Variants of an antibody Fv against the bacterial toxin YoeB

The starting design is an antibody Fv that sits against YoeB with loops from both its heavy and light chains. All structures and binding outcomes here are computed predictions, and none comes from an experiment.

Target sequence: MMEIKELRDDLKLYLKKHNLLKKYNKAKGLFENNPLHPSLNTEILEPKHRLIYSFRIDIQYRAIFLYIDDNEIEIIAITNHYK

Starting design: VH: EVQLVESGGGLVQPGGSLRLSCAASGFTLDDYQMNWVRQAPGKGLEWVGEILLVGEFETTHYAESVKGRFTISRDDSKNSLYLQMNSLKTEDTAVYYCARVLVSGPAMDDPDDDKDPWGQGTTVTVSS VL: DIVMTQTPLSLSVTPGQPASISCKSSQSLTLLFGYTALNWVLQKPGQSPQRLIYEASNRDSGVPDRFSGSGSGTDFTLKISRVEAEDVGVYYCMQILRGLTFGQGTKLEIK

Structure prediction before any mutation:
């Protein structure tokens, strides 16, 4: 199964500040069971050569992640980026 | 044309410090995961560390052999990558490369973007 | 910790003959959406490394079509259909899943 590495402290603080901790924990559970769960809208970010992915936390926020092992990923950012 | 140019290598005593620079041209560093890789004399390639900036979040990782002694940083206004090396050891003697590492292919509309994401290297010698 | 194992470590090849290099990783290099985190790199004598193959099987721009990469998961192969004198150097497989880990290198020489 896919695992998400424990969040860095800066990311935990960001989730708490934006009232996202419960939503993140729900998304984490979905992701660890099935990274392609429809609610997550998991996608690779441009430029694709960086192998940087995202999944949805809610309608505004996404977690940005990369692999650190064949079954483990690290969250490296949380963003409400709109384009 | 994509180009990486390392500088700042030299001779230093064990316990000393040295700062390496890598100037990038033809692309912006903030779009890429950037790496330092080294090669000891007569040896294979060894990863040193990586840096990536996404939004306000900076992510760095280091090989265990250098963790706590080396620091990777970047200056986006100068499009440059840095490796600060402290508490140097004789086993840190190597040619140091900065590298952009790609999984997918280069852009099809600019063939010079595909050429070489590795620099020419700068030599660090740690010797008493 | 991803371990990359190359075989052979040395090749001596008559010009015009084929060469084959094997690379095995200790874990799968297949990522979401089928991306493969495996490149091949050549270091010619006295030069910096240069990418030859990305994503296991795609030739970089300017790489001759006599070079081909194949494989998936944990097992990968680089083939040179007809070795030329300009192909001498050390070939590395490299995982790029997170960080970089290189195989030991395969030194290719002309017999």
């Amino acid at each position: 199964m896919m695992e998400i590495k424990e969040l860095r402290d800066d990311l935990k603080l960001y989730l708490k500040k934006h009232n996202l901790l419960k939503k993140y924990n729900k998304a984490k559970g979905l992701f660890e069971n099935n990274p392609l769960h429809p609610s997550l809208n998991t996608e690779i970010l441009e430029p694709k050569h960086r192998l940087i992915y995202s999944f949805r936390i809610d309608i505004q926020y996404r977690a940005i992640f990369l692999y650190i092992d064949d079954n483990e990923i690290e969250i490296i950012a949380i963003t409400n980026h709109y384009k | 044309e994509v180009q990486l140019v390392e500088s700042g290598g030299g001779l230093v005593q064990p316990g000393g410090s040295l700062r390496l620079s890598c100037a990038a041209s033809g692309f912006t560093l903030d779009d890429y995961q950037m790496n330092w890789v080294r090669q000891a004399p007569g040896k294979g390639l060894e990863w040193v560390g990586e840096i990536l900036l996404v939004g306000e979040f900076e992510t760095t990782h280091y090989a265990e052999s250098v963790k706590g002694r080396f620091t990777i940083s970047r200056d986006d206004s100068k499009n440059s990558l840095y490796l600060q090396m402290n508490s140097l050891k004789t086993e840190d003697t190597a040619v140091y490369y900065c590298a952009r590492v790609l999984v997918s292919g280069p852009a099809m509309d600019d063939p010079d973007d595909d050429k070489d994401p590795w620099g020419q290297g700068t030599t660090v010698t740690v010797s008493s | 910790d991803i371990v990359m194992t190359q075989t052979p470590l040395s090749l001596s090849v008559t010009p015009g003959q084929p060469a084959s290099i094997s690379c095995k990783s200790s874990q799968s290099l297949t990522l979401l959406f089928g991306y493969t985190a495996l490149n091949w790199v050549l270091q010619k004598p006295g030069q910096s490394p240069q990418r030859l193959i990305y994503e296991a099987s795609n030739r970089d721009s300017g790489v001759p079509d006599r070079f081909s990469g194949s494989g998936s998961g944990t097992d990968f192969t680089l083939k040179i259909s007809r070795v030329e004198a300009e192909d001498v150097g050390v070939y590395y497989c490299m995982q790029i899943l997170r960080g970089l880990t290189f195989g030991q290198g395969t030194k290719l020489e002309i017999k």

Binder residues carry H: for the heavy chain or L: for the light, and target residues have no prefix. Numbering is sequential along each chain and follows no antibody scheme. CDR-L1 lies across Leu36, Leu51, Tyr53 and Tyr67, while CDR-L3 follows the strand from Leu66 to Asp69. CDR-H1 and CDR-H3 meet His49, and CDR-H2 reaches Tyr14 and Ala77. Each candidate is made from, and compared with, the best design so far, called the template.

What does L:L97M do in CDR-L3, where the leucine rests on Tyr67, Ile68 and Asp69? Predicted binding is greatly improved, and this candidate becomes the template. Methionine touches Tyr67, Asp69 and Asp70, and neighbouring L:Arg98 gains a salt bridge to Glu74. A flexible, unbranched side chain may settle more easily along this strand.

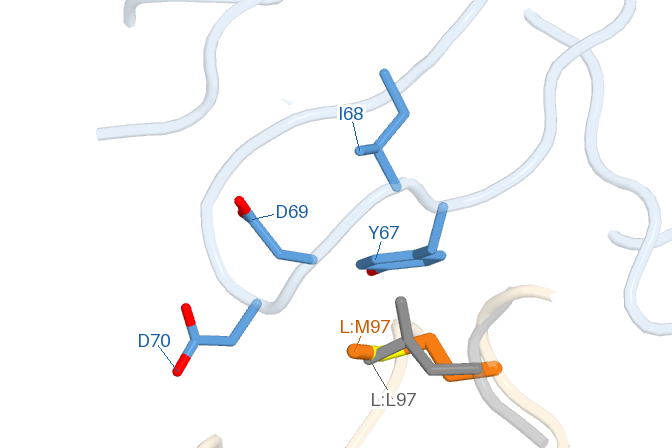
L:L97M is shown with the old side chain gray, the new one orange, and target residues Tyr67, Ile68, Asp69 and Asp70 blue. The close-ups each come from a single predicted structure, whose polar contacts are dashed; the text goes by what most predictions agree on, which may be fewer bonds.

How does H:D114N + L:T36I fare, when neither original residue, in CDR-H3 and CDR-L1 respectively, touches the target steadily? Predicted binding is improved, and both changes are carried forward. Neither new residue makes steady contact, although H:Thr59 regains its packing against Ile76. The contacts do not explain the gain or show which change matters.

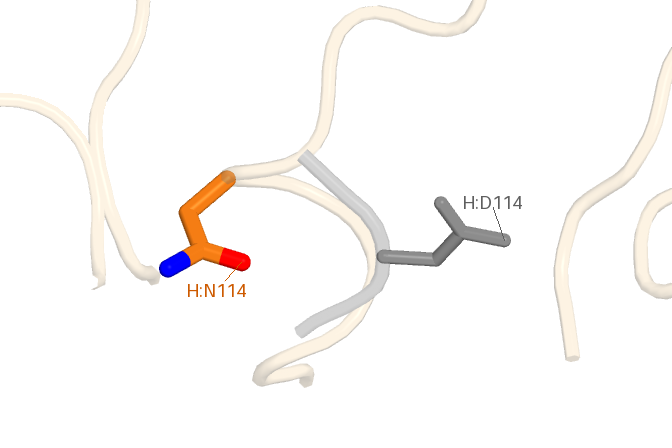
H:D114N is shown with the old binder laid onto the new pose and no target residue near enough to draw.

In CDR-L1, L:Leu32 nestles against Pro35, Leu36, Tyr53 and Phe65, and its backbone hydrogen-bonds to Tyr53 and Tyr67. What follows from L:L32K? Predicted binding is sharply reduced, and the Fv cannot be placed with confidence. Burying a charge among these nonpolar and aromatic groups is probably costly.

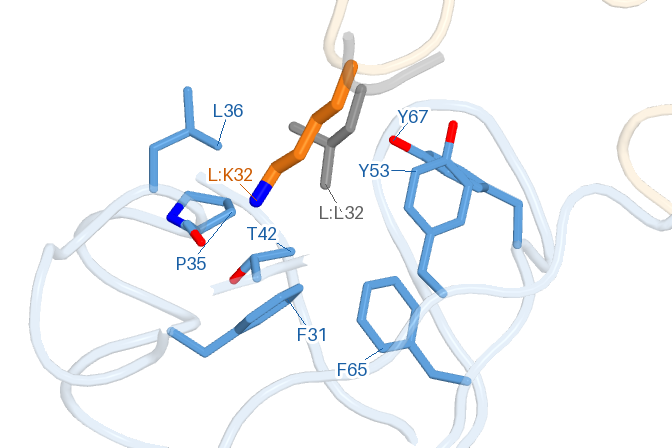
L:L32K is laid onto the earlier pose near Pro35, Leu36, Tyr53 and Phe65.

What about L:L32I, which offers the same pocket an isomer of leucine? Again predicted binding is greatly reduced. Isoleucine keeps the backbone hydrogen bonds and touches Tyr53, Phe65 and Tyr67, but loses Pro35 and Leu36. Branching next to the backbone seems to give a poorer fit.

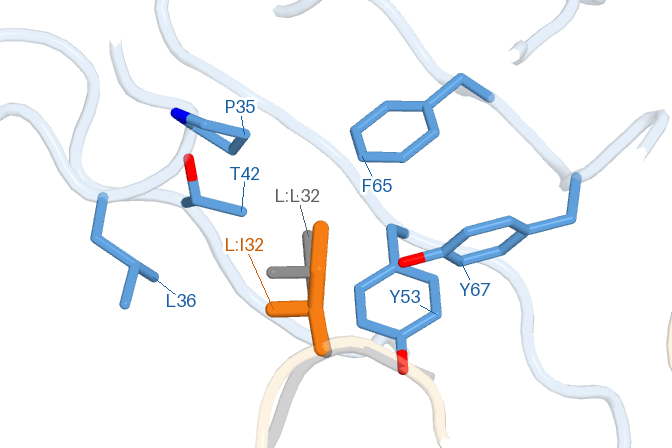
L:L32I is shown among Pro35, Leu36, Tyr53, Phe65 and Tyr67.

On either side, L:Leu31 leans on Leu51, Tyr53 and Tyr67, and L:Phe33 covers Leu36, Thr42, Glu43 and Tyr53. How does L:L31Y + L:F33I compare? Predicted binding is much reduced, with no reliable pose. Tyrosine may crowd its site and isoleucine may underfill the ring's place, but their effects cannot be separated.

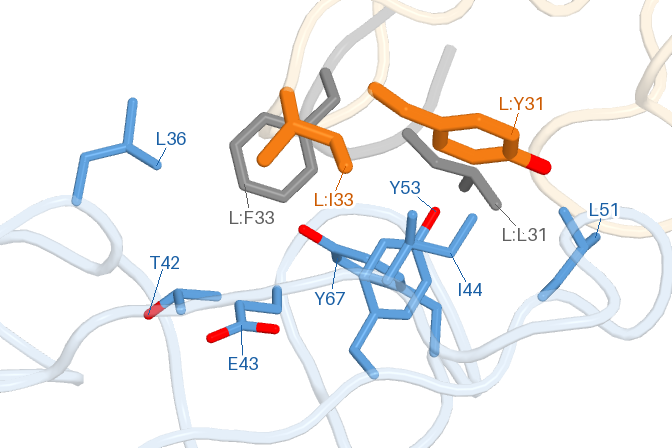
L:L31Y + L:F33I is shown with Leu36, Thr42, Glu43, Leu51, Tyr53 and Tyr67.

Further along CDR-L1, L:Tyr35 lies against Ile44 and Leu51. What is the effect of L:Y35H? Predicted binding is reduced. Histidine keeps both partners, but L:Ile96 loses touch with Leu51. The smaller, more polar ring probably covers this hydrophobic patch less well.

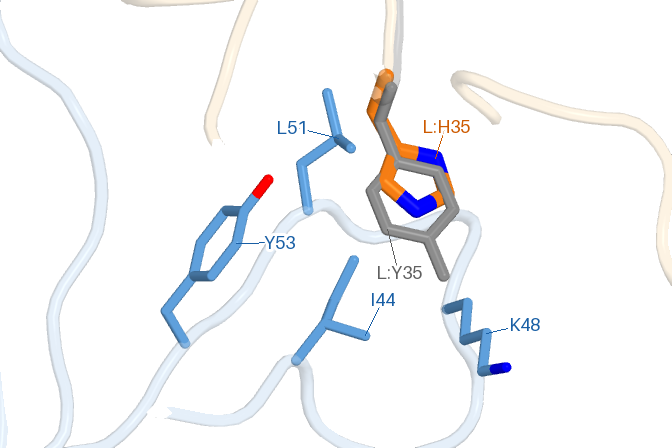
L:Y35H is shown beside Ile44, Lys48, Leu51 and Tyr53.

The backbone of L:Ser28 in CDR-L1 hydrogen-bonds to Asp70, while L:Met97 now rests on Tyr67 and Asp69. What happens with L:S28Q + L:M97R? Predicted binding is strongly reduced, and the placement becomes uncertain. Despite the nearby aspartates, arginine may be a poor substitute for methionine against Tyr67, though the glutamine could also be responsible.

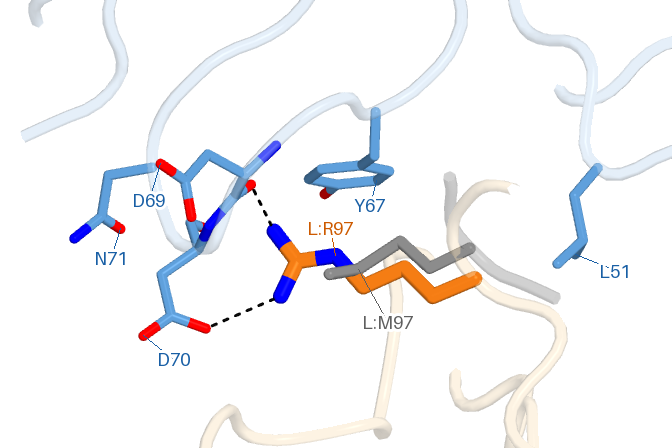
L:M97R is shown near Leu51, Tyr67, Asp69 and Asp70.

In CDR-H3, H:Leu102 touches His49, and in CDR-L1, L:Leu31 meets Leu51, Tyr53 and Tyr67. Where does H:L102A + L:L31I lead? It leaves predicted binding greatly reduced. Both positions keep their partners, yet H:Val54 parts from Ile64, L:Ile96 parts from Leu51, and H:His61 loses its hydrogen bond to Glu74. The pair may shift how the Fv sits.

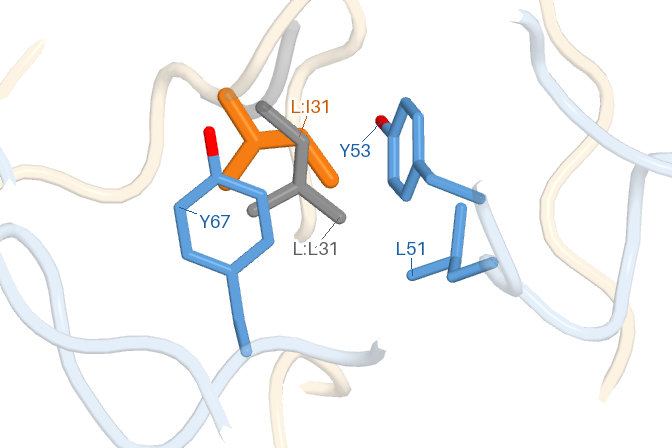
L:L31I is shown against Leu51, Tyr53 and Tyr67.

H:Val103 in CDR-H3 touches Leu51 and shares a backbone hydrogen bond with His49, while L:Leu32 fills its pocket by Pro35 and Leu36. What comes of H:V103F + L:L32I? Predicted binding is reduced. Phenylalanine lies on His49 and Leu51 without that bond, isoleucine reaches Phe31 and Pro35 but misses Leu36, and the CDR-H2 contacts rearrange. The loss is milder than with L:L32I alone, so phenylalanine may partly compensate.

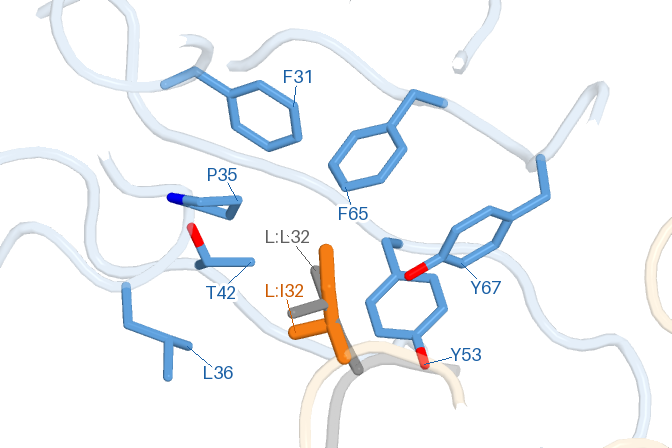
L:L32I is shown with Phe31, Pro35, Leu36, Tyr53, Phe65 and Tyr67.

What does L:L31I do by itself, at the leucine that contacts Leu51, Tyr53 and Tyr67? Predicted binding is reduced by a wide margin. Isoleucine reaches the same residues, but L:Ile96 again loses Leu51, suggesting that the altered branching disturbs nearby packing. This change could account for the loss seen with H:L102A, whose own effect remains unknown.

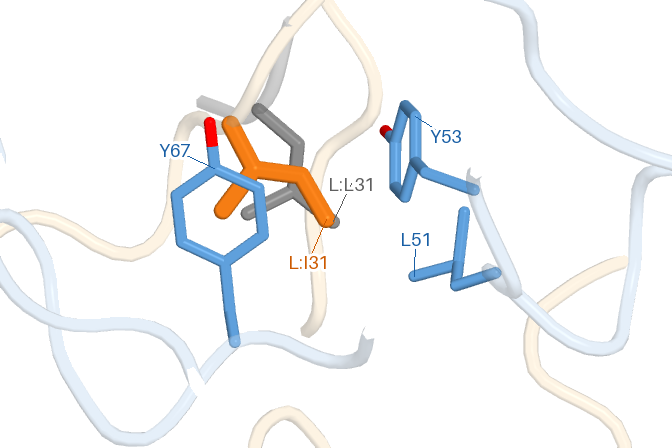
L:L31I is shown beside Leu51, Tyr53 and Tyr67.

H:Val54 in CDR-H2 sits on Ile64 and Ala77, and L:Tyr35 on Ile44 and Leu51. How does H:V54I + L:Y35H turn out? Predicted binding is reduced, as with L:Y35H alone. Histidine keeps its partners, while isoleucine trades Ala77 for Ile52, Ile76 and Tyr82. That wider reach apparently does not make up for the missing tyrosine.

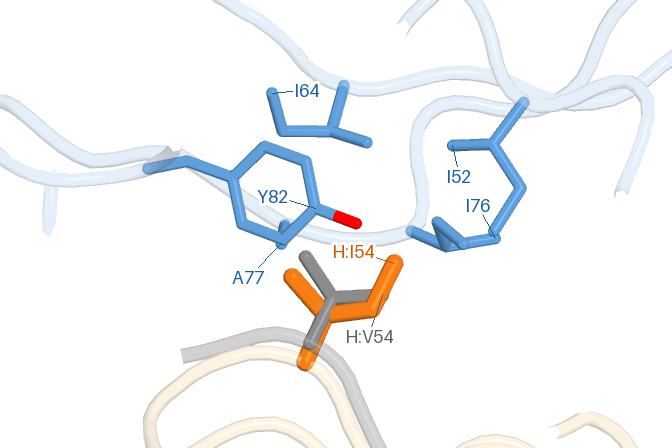
H:V54I is shown among Ile52, Ile64, Ile76, Ala77 and Tyr82.

What if L:L32V shortens the side chain that meets Pro35, Leu36, Tyr53 and Phe65? Predicted binding is steeply reduced, and no dependable pose emerges. Valine branches as early as isoleucine and is smaller, so it probably leaves the pocket partly empty.

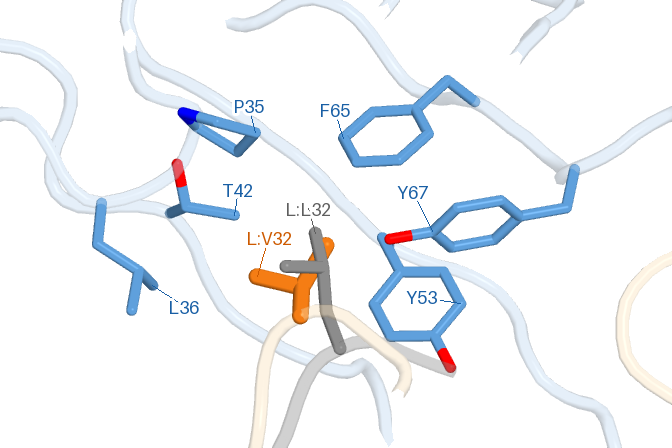
L:L32V is shown near Pro35, Leu36, Tyr53 and Phe65.

H:Tyr32 in CDR-H1 rests on His49, while H:Val103 bonds to that histidine's backbone and touches Leu51. What results from H:Y32N + H:V103S? Predicted binding is improved, making this the new template. Asparagine only grazes His49, but serine keeps the backbone bond, adds a hydrogen bond to the His49 backbone, and contacts both His49 and Leu51. H:Asp31 also gains a salt bridge to Arg50, and H:Glu56 meets Tyr14. Smaller polar residues may suit this spot, though neither change is tested alone.

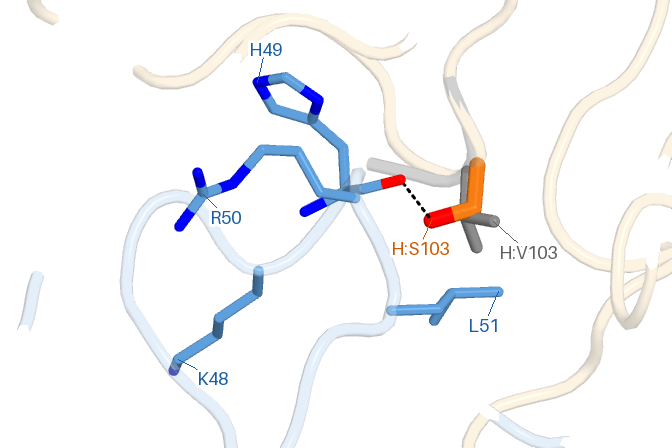
H:V103S is shown with Lys48, His49, Arg50 and Leu51.

L:Leu32 now touches Pro35, Leu36 and Tyr53, and L:Arg98 in CDR-L3 lies on Ile68 and pairs with Glu74, close to the like-charged Lys5. How does L:L32Y + L:R98G perform? Predicted binding is greatly reduced, leaving no trustworthy pose. Tyrosine may be too bulky for the pocket, while glycine cannot form the salt bridge and may loosen the loop.

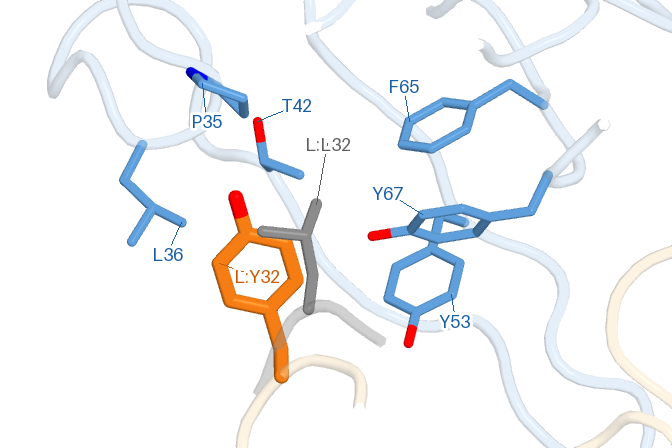
L:L32Y is laid onto the earlier pose among Pro35, Leu36, Tyr53 and Phe65.

What does L:L31I + L:L32K do to the adjacent leucines, which together cover Pro35, Leu36, Leu51, Tyr53 and Tyr67? Predicted binding is heavily reduced, and the Fv has no clear placement. Each change is damaging alone in the previous template, and the altered branching and buried charge probably remain costly here.

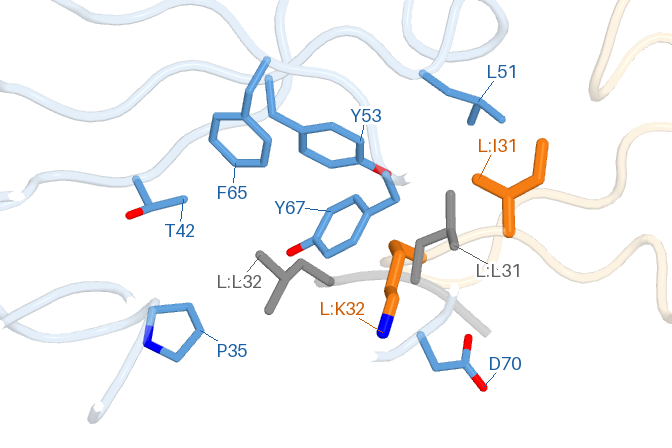
L:L31I + L:L32K is shown near Pro35, Leu51, Tyr53, Phe65 and Tyr67.

H:Asp31 in CDR-H1 pairs with Arg50, and L:Arg98 pairs with Glu74 while lying on Ile68 near Lys5. What is the outcome of H:D31Q + L:R98V? Predicted binding is greatly reduced. Glutamine makes a backbone hydrogen bond to Arg50 and valine still touches Ile68, but both salt bridges vanish. Their combined loss likely outweighs any relief from repulsion by Lys5.

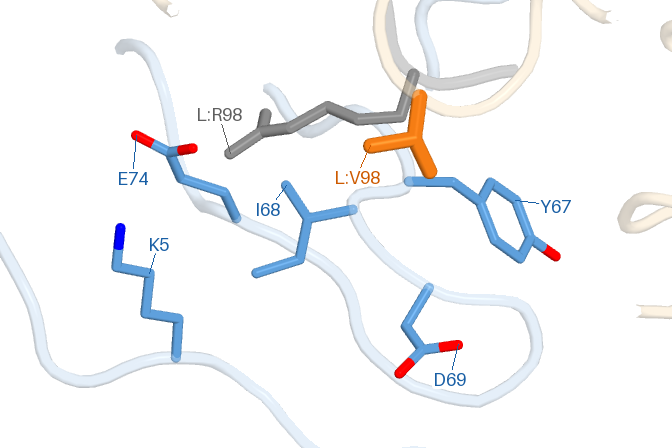
L:R98V is shown with Lys5, Ile68 and Glu74.

The best design overall carries H:Y32N + H:V103S + H:D114N + L:T36I + L:L97M. Its predicted binding is greatly improved over the start, and its interface is modelled with confidence.

Final design: VH: EVQLVESGGGLVQPGGSLRLSCAASGFTLDDNQMNWVRQAPGKGLEWVGEILLVGEFETTHYAESVKGRFTISRDDSKNSLYLQMNSLKTEDTAVYYCARVLSSGPAMDDPDDNKDPWGQGTTVTVSS VL: DIVMTQTPLSLSVTPGQPASISCKSSQSLTLLFGYIALNWVLQKPGQSPQRLIYEASNRDSGVPDRFSGSGSGTDFTLKISRVEAEDVGVYYCMQIMRGLTFGQGTKLEIK

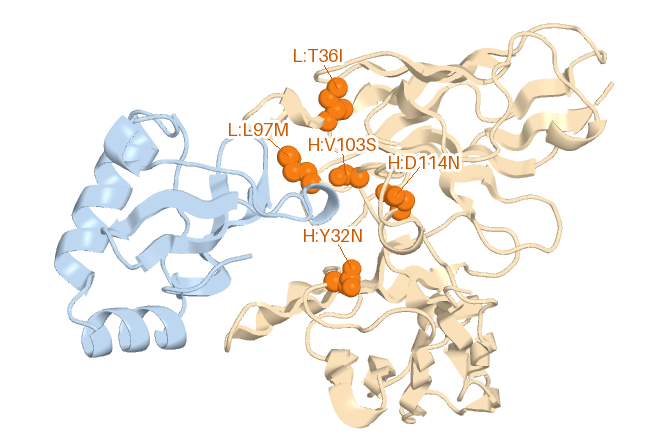
The whole final complex is shown with the target pale blue, the binder pale orange, and side chains that differ from the start as orange spheres.

Against YoeB, the predictions favor a closely fitted hydrophobic CDR-L1: leucine at L:31 against Leu51, Tyr53 and Tyr67, leucine at L:32 beside Pro35 and Leu36, and tyrosine over histidine at L:35. L:Phe33 extends this surface, though it is never varied alone. Along the Tyr67 strand they favor flexible methionine at L:97, the clearest single gain.

On evidence from paired changes, they also favor arginine at L:98 facing Glu74, aspartate at H:31 facing Arg50, and small polar residues at H:32 and H:103 near His49. They disfavor isoleucine at L:31, isoleucine, valine or lysine at L:32, and removal of both salt bridges together. At the CDR-L1 leucines, shape appears to matter as well as hydrophobicity, since even an isomer greatly reduces predicted binding.